# Mutating a minibinder against a TNase-like protein

An isoleucine on a loop of the target, a TNase-like domain-containing protein, lay amid a largely polar binding site. Side chains from both of the interface helices of a 68-residue minibinder, and from the loop joining them, gathered around it. All structures and binding changes described here were computed from predicted interfaces, and none was measured.

Target sequence: MPERVQAVAVRQVVDGDTLRLSDGRSVRLIGINAPEIGRKGRPSEPYAEAAKKRLQALVKASDGRVGLVPGVEPKDKYGRILAHIYGRTGNNLEAQLLSEGLGYQVAIAPNVQLSGCQQQAEQQARKARAGLWRQSPVTP

Starting binder: MSERERREQALVERVIALIRKLAKKYGADFDDDTIRNNAFRFLERLGVPPAEARRLAKRVLREMRRSR

Predicted complex (target, then binder):
Amino acid sequence: MPERVQAVAVRQVVDGDTLRLSDGRSVRLIGINAPEIGRKGRPSEPYAEAAKKRLQALVKASDGRVGLVPGVEPKDKYGRILAHIYGRTGNNLEAQLLSEGLGYQVAIAPNVQLSGCQQQAEQQARKARAGLWRQSPVTP
Amino acid sequence: MSERERREQALVERVIALIRKLAKKYGADFDDDTIRNNAFRFLERLGVPPAEARRLAKRVLREMRRSR
Repeated sequence: MPERVQAVAVRQVVDGDTLRLSDGRSVRLIGINAPEIGRKGRPSEPYAEAAKKRLQALVKASDGRVGLVPGVEPKDKYGRILAHIYGRTGNNLEAQLLSEGLGYQVAIAPNVQLSGCQQQAEQQARKARAGLWRQSPVTP
Repeated sequence: MSERERREQALVERVIALIRKLAKKYGADFDDDTIRNNAFRFLERLGVPPAEARRLAKRVLREMRRSR
């Protein structure tokens, strides 16, 4: 676990790569691109709901709180916090979702500090044919 | 244009669209390394062999920069 980890309360898991905190701030998880949750007139992408539910479970297992480490670039153009998040035991939650095939690894400079371990997590999921990797190639 | 060239052009155009969508989703302007690396990953996930994926990722970057 990074030495400077802020523990924050989660109000809502929006989808597999977005949280809303109890203080109203939105967090975009660094290093993962989750499948899109469906909107009116469009179904969810495969595994989008599974990714959301899994992140909800991981947050609940952490008593509704997560460690939050902002990226080098800590906010996006929409005002969301760009951060890595950690469970109570120090596990990176983006990497855990990636290892279960519930998202695609992305590396967006300058926030690339965990890109190596997150890429390894995705490769683990691909070798195991987990989640998104269970069937023929799926457009990310 | 040959069948191979048509296939490669279609892949490049598809990956450009995916990168533009990703950039909009994350509210970021991507630098060259980000474009090339994510293009490589998209191509790899589409089943493109690594050597070809590296070549096509460079082409994706060139084409995205040409239109600016």

In the starting model, the binder's Tyr26, Phe30 and Thr34 surrounded that isoleucine, Ile108. On helix 1, Leu22 rested against the target's Asn33 and Val106, while Lys25 formed salt bridges with its Asp17 and Glu36. On helix 2, Arg45 lay against the target's Tyr104 and Trp133 and paired with its Glu122.

Each mutant was made from, and compared with, the best design so far, called the reference. The starting binder was the first reference.

## Leu22→Lys

With Leu22→Lys in helix 1, the modelled interface deteriorated sharply. The leucine had nestled against the target's Asn33 and Val106, whereas the lysine could not be placed with any confidence, so its contacts are unknown. A branched hydrocarbon suits a valine neighbor, and a lysine there would probably have to give up water around its charge with little in return. The mutation was discarded.

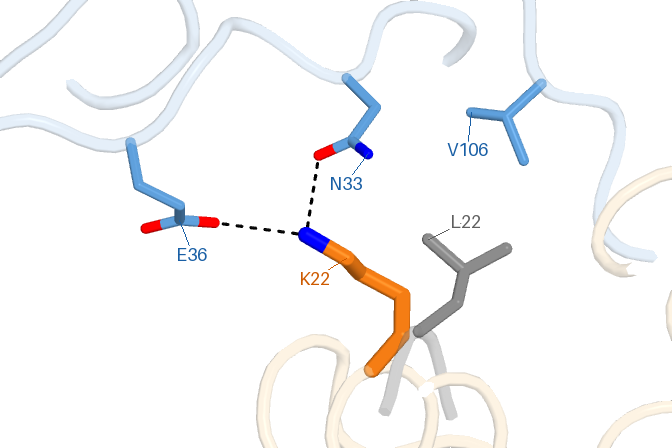
Leu22→Lys near the target's Asn33, Glu36 and Val106, with the old side chain in gray, the new one in orange and target residues in blue. Each close-up shows one of several predicted models, with close polar atoms joined by dashes; only those that persist from model to model count as bonds in the text.

## Tyr26→Ser

Predicted binding was improved by Tyr26→Ser, at the end of helix 1. The tyrosine had pressed against the target's Arg28 and Ile108, while the serine only grazed Asp76, Tyr78, Arg80 and Ile108. Elsewhere, the binder's Arg14 and Phe42 lost their packing against the target's Thr139 and Pro140, respectively, and its Lys25 was no longer close to the like charge of Arg28.

Lost packing does not readily explain a gain. One possibility is that the ring was too bulky for this polar spot and that removing it let the binder settle differently. This mutant became the reference.

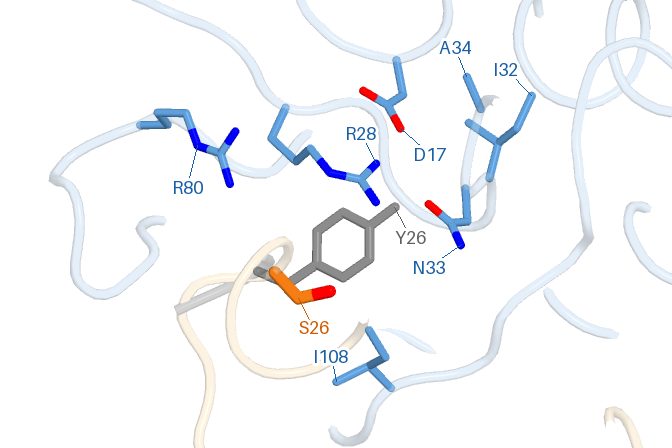
Tyr26→Ser among target residues including Asp17, Arg28, Arg80 and Ile108.

## Phe30→Leu

The Phe30→Leu mutant, altered in the loop between the helices, came out behind in the prediction. Both side chains lay against the target's Ile108, but in the mutant the binder's Leu22 also gained contact with Ile108 and lost it with Asn33. The smaller leucine may have covered the isoleucine less well than the broad aromatic ring, causing the neighboring packing to rearrange. Phe30 was retained.

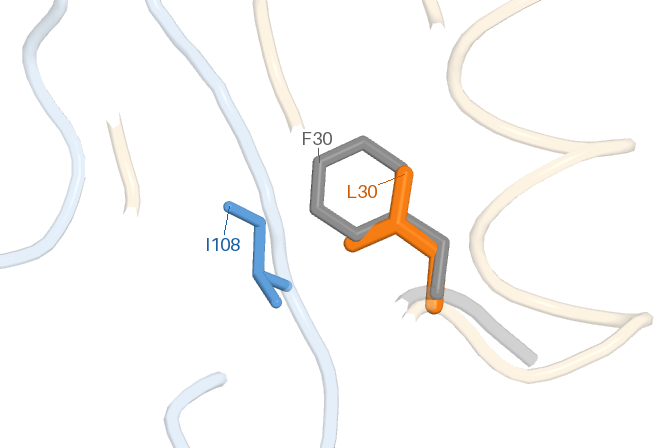
Phe30→Leu beside the target's Ile108.

## Arg41→Met

Arg41→Met, in helix 2, left predicted binding essentially unchanged. The arginine had touched the target's Gln119 and hydrogen-bonded to it, whereas methionine merely brushed Gln105 and Ala107. The binder's Lys25 also came near the target's Arg28 again. The hydrogen bond appeared dispensable, perhaps because water can satisfy such polar groups about as well. The reference kept Arg41.

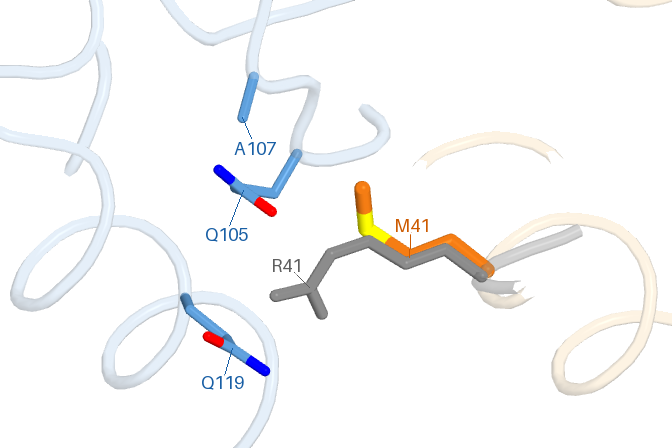
Arg41→Met with the target's Gln105, Ala107 and Gln119.

## Asn37→Tyr

The modelled interface improved with Asn37→Tyr, one turn earlier in helix 2. The asparagine had made no lasting contact with the target. Tyrosine reached across, hydrogen-bonding to the target's Gln105 and lying against both Gln105 and Ala107.

Tyrosine combines a flat surface for packing with a hydroxyl for polar partners, which plausibly suited this mixed patch. The gain came even though the binder's Lys25 was once more close to the target's Arg28. This mutant, carrying Ser26 and Tyr37, became the reference.

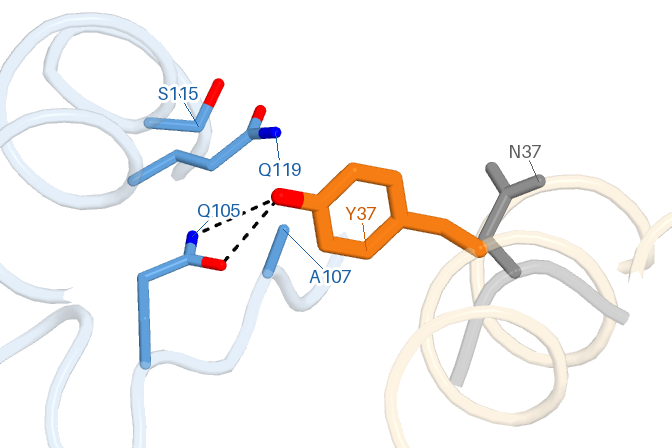
Asn37→Tyr facing the target's Gln105, Ala107, Ser115 and Gln119.

## Lys21→Arg

Lys21→Arg, in helix 1, came out level with the reference in the prediction. The lysine had only just reached the target's Glu45, and the arginine formed a salt bridge with it. An ion pair at the rim of an interface often contributes little, since both charges are already well hydrated, and that may have applied here. Lys21 stayed.

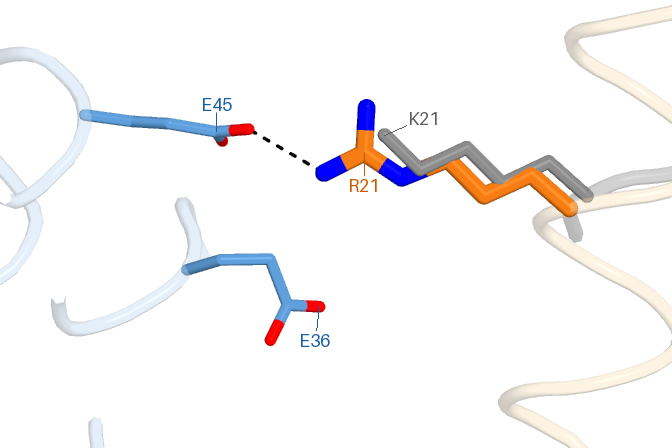
Lys21→Arg near the target's Glu36 and Glu45.

## Lys24→Glu

Reversing a charge in helix 1 with Lys24→Glu had no clear effect on predicted binding. Lysine and glutamate made the same hydrogen bond to the target's Tyr78, using the binder's backbone. Because that bond did not involve the side chain, its survival probably explains the tolerance. The mutation was not kept.

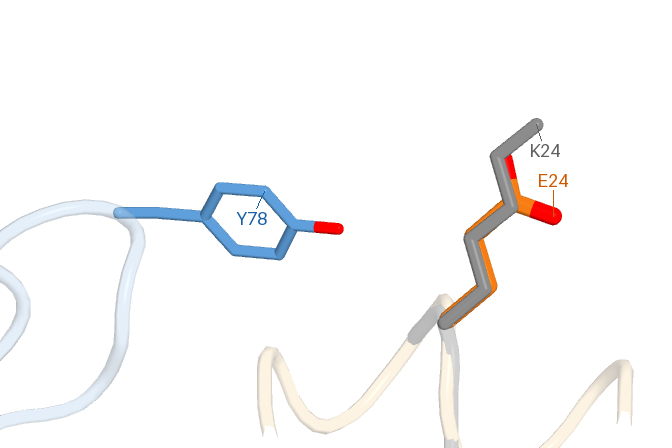
Lys24→Glu beside the target's Tyr78.

## Ala28→Met

After Ala28→Met in the connecting loop, the modelled interface was neither better nor worse. Alanine had lightly touched the target's Lys77 and Ile108, while the longer methionine settled against Glu73, Leu82 and Ile108. The added contact brought no evident benefit, possibly because restraining a flexible side chain beside a charged glutamate offset the hydrophobic gain. Ala28 remained.

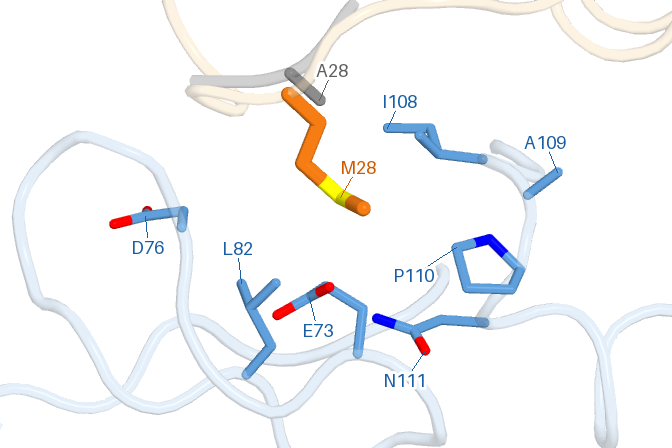
Ala28→Met among target residues including Glu73, Leu82 and Ile108.

## Glu44→Ile

Predicted binding held steady with Glu44→Ile in helix 2. The glutamate's salt bridge with the target's Arg126 disappeared, and isoleucine made only glancing contact with Arg126 and Val138. Meanwhile, the binder's Tyr37 gained a hydrogen bond to the target's Gln119. Either the salt bridge was worth little or the new bond made up for it, and this mutant could not distinguish the two. Glu44 was retained.

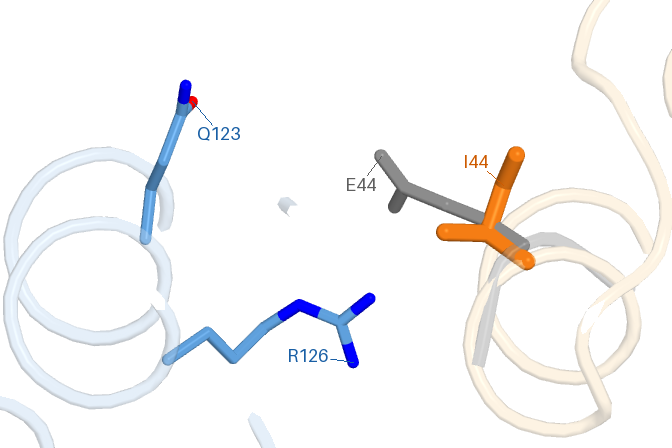
Glu44→Ile with the target's Gln123 and Arg126.

## Gly47→Asn

The Gly47→Asn mutant, altered in the loop after helix 2, roughly tied with the reference in the prediction. Glycine had skimmed the target's Pro137 and Thr139, and asparagine skimmed only Pro137. Hydrogen bonds appeared elsewhere, from the binder's Tyr37 and Glu44 to the target's Gln119 and Gln123, respectively, but yielded no net gain. The mutation was set aside.

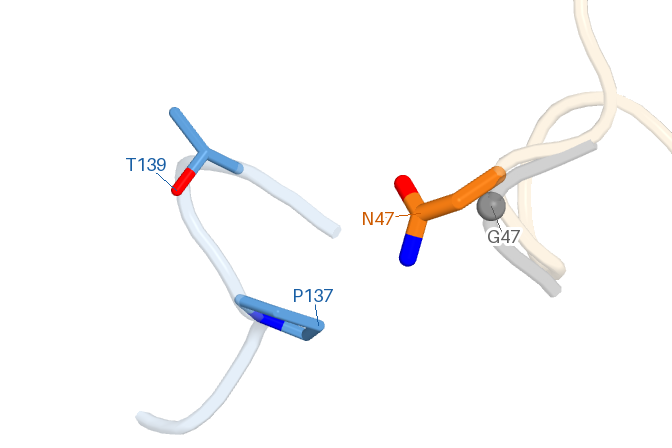
Gly47→Asn near the target's Pro137 and Thr139.

## Val48→Asn

Val48→Asn, in the same loop, made no appreciable difference to the modelled interface. Neither side chain held a contact with the target, which probably explains why trading a hydrophobic group for a polar one mattered so little. The binder's Arg41 came near the like charge of the target's Arg126 without a visible penalty. Val48 stayed.

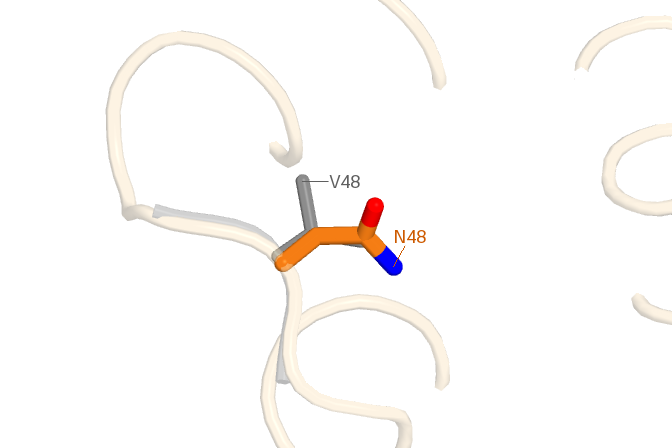
Val48→Asn, with no target residue close enough to be drawn.

## Arg7→Leu

Predicted binding was about the same after Arg7→Leu, early in helix 1. The arginine had no persistent partner on the target, and the leucine found none. Removing this positive charge therefore seemed to cost the interface nothing, and the reference was left as it was.

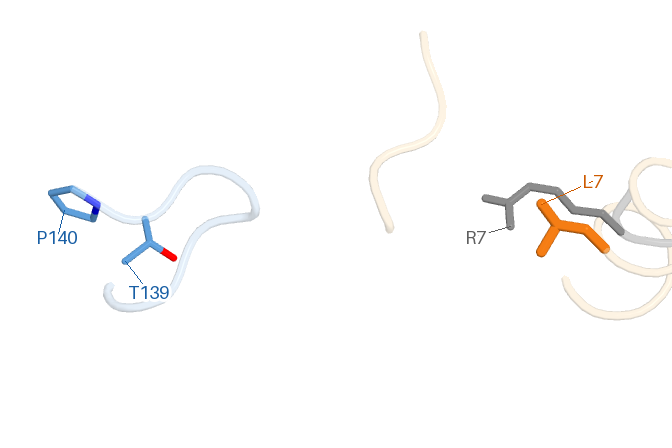
Arg7→Leu with the target's Thr139 and Pro140.

## Asp31→Pro

With Asp31→Pro in the connecting loop, the modelled interface was effectively unaltered. Both residues made only faint contact with the target's Ala109. Proline restricts the backbone and lacks an amide hydrogen, so the result suggests that the loop could accommodate those constraints here. Asp31 was kept.

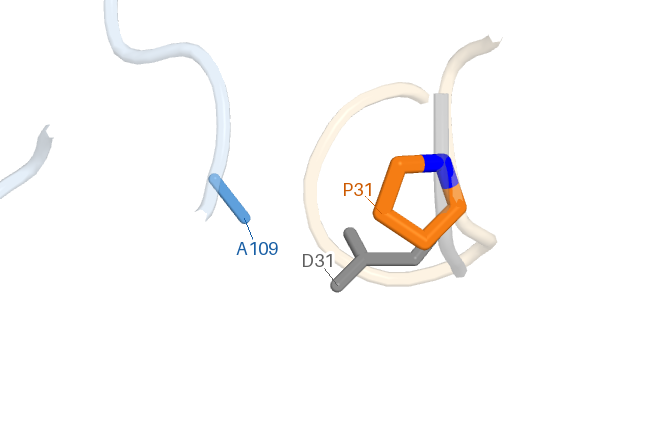
Asp31→Pro beside the target's Ala109.

## Arg7→Thr

Arg7→Thr came out neither ahead nor behind in the prediction. Like arginine and leucine at this helix 1 position, threonine formed no stable contact with the target. Similar results for charged, hydrophobic and small polar residues suggest that the position lay outside the working interface. Arg7 remained.

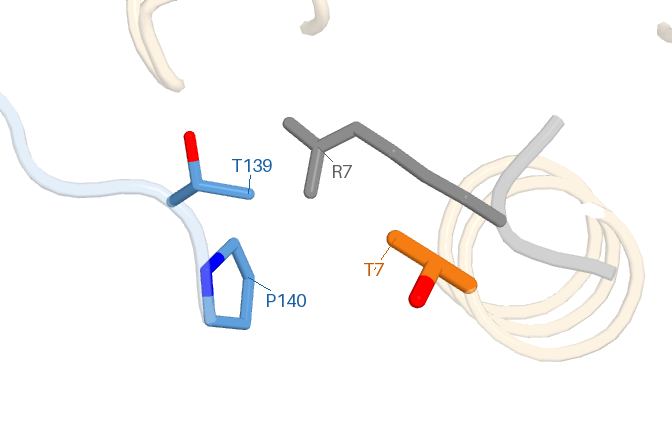
Arg7→Thr with the target's Thr139 and Pro140.

## Leu11→Ala

Shortening a helix 1 side chain with Leu11→Ala left predicted binding where it was. Neither leucine nor alanine engaged the target, so there was no interface packing to lose. Such a result says little about whether the leucine helps the binder fold. The mutation was not carried forward.

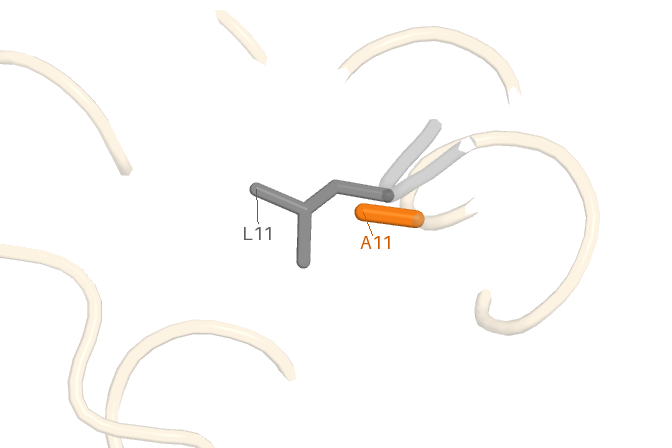
Leu11→Ala, with no target residue near enough to be shown.

## Asp29→Glu

The modelled interface fared much the same with Asp29→Glu in the connecting loop. Aspartate had formed a salt bridge with the target's Lys77, but glutamate, longer by one methylene, kept no regular contact. Preserving the charge thus did not preserve the ion pair, and the pair itself appeared to contribute little. The reference kept Asp29.

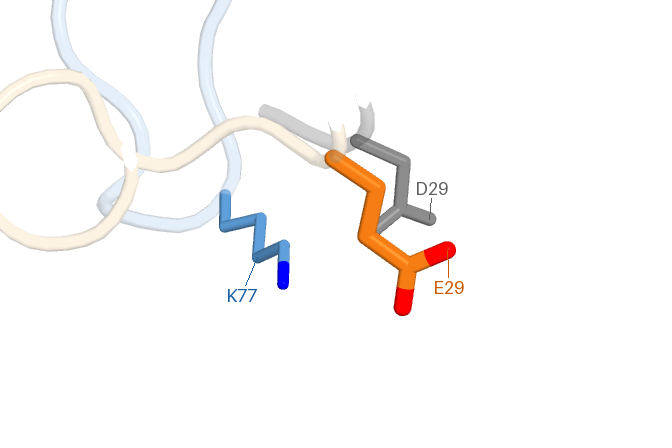
Asp29→Glu near the target's Lys77.

## Lys24→Ile

Lys24→Ile produced no real change in predicted binding. Isoleucine preserved the backbone hydrogen bond from helix 1 to the target's Tyr78, just as glutamate had. With positive, negative and hydrophobic residues all comparable, backbone placement seemed to matter more here than side-chain chemistry. Lys24 stayed.

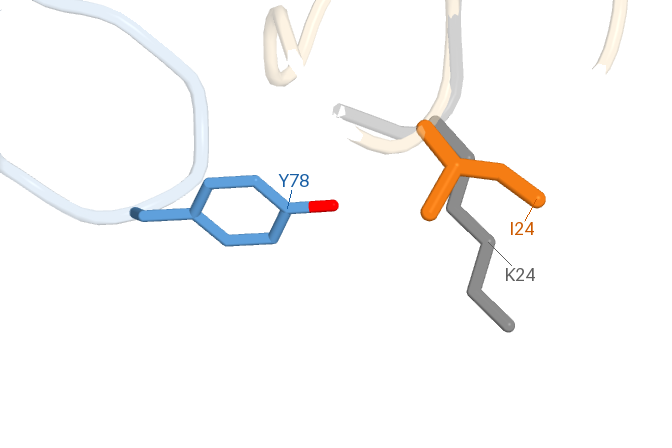
Lys24→Ile beside the target's Tyr78.

## Lys21→Ser

The Lys21→Ser mutant matched the reference fairly closely in the prediction. The short serine gave up the lysine's marginal contact with the target's Glu45 and gained nothing in its place. Since a full salt bridge from arginine had not helped either, this helix 1 position seemed to draw little from Glu45. The mutation was not adopted.

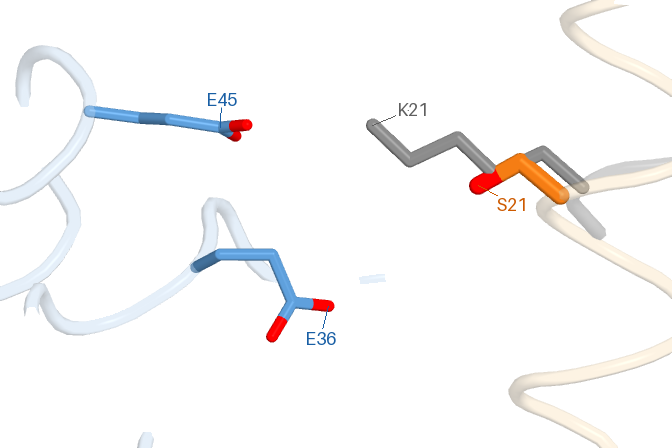
Lys21→Ser near the target's Glu36 and Glu45.

## The final design

The best design overall carried Tyr26→Ser and Asn37→Tyr. It came out far ahead of the starting binder in the prediction, and its interface was modelled with confidence.

Final binder: MSERERREQALVERVIALIRKLAKKSGADFDDDTIRYNAFRFLERLGVPPAEARRLAKRVLREMRRSR

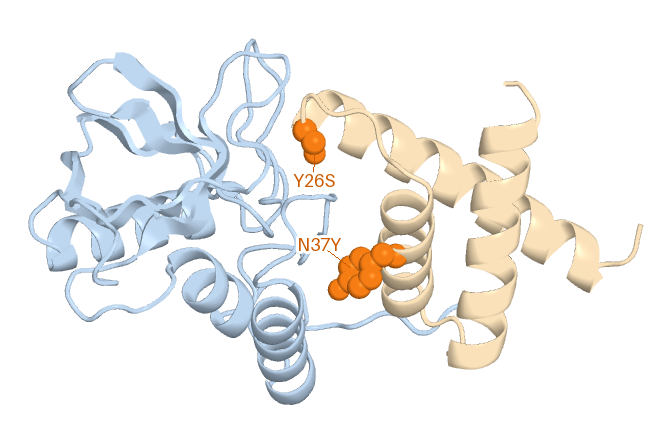
The whole final complex, with the target in pale blue, the binder in pale orange and the side chains that differ from the start as orange spheres.

## What this target wants from a binder

The predictions favor a binder that fits closely around the target loop running from Tyr104 to Ala109. They favor leucine at binder position 22, against Val106 and Asn33, and phenylalanine at 30, against Ile108. At 37, a tyrosine that can both pack and hydrogen-bond suits Gln105 and Ala107, while at 26 a small serine is preferred to a bulky ring.

A polar network completed the modelled interface. The binder's Lys25 paired with the target's Asp17 and hydrogen-bonded to Asn33, Ala34 and Arg80, and its Gly27 bonded backbone to backbone with Lys77. The binder's Thr34 and Asn38 bonded to the backbone of Ala109 and Ala107, respectively. Its Arg45 lay against Tyr104 and Trp133, bonded to the Gln105 backbone and paired with Glu122. These binder residues were never mutated, so keeping them is prudent, although their individual worth is unknown.

The predictions argue against lysine at 22 above all, and also against shrinking Phe30 to leucine, restoring tyrosine at 26 or returning to asparagine at 37. Positions 7, 11, 21, 24, 28, 29, 31, 41, 44, 47 and 48 tolerated the substitutions tried, and making or breaking salt bridges among them left predicted binding about the same.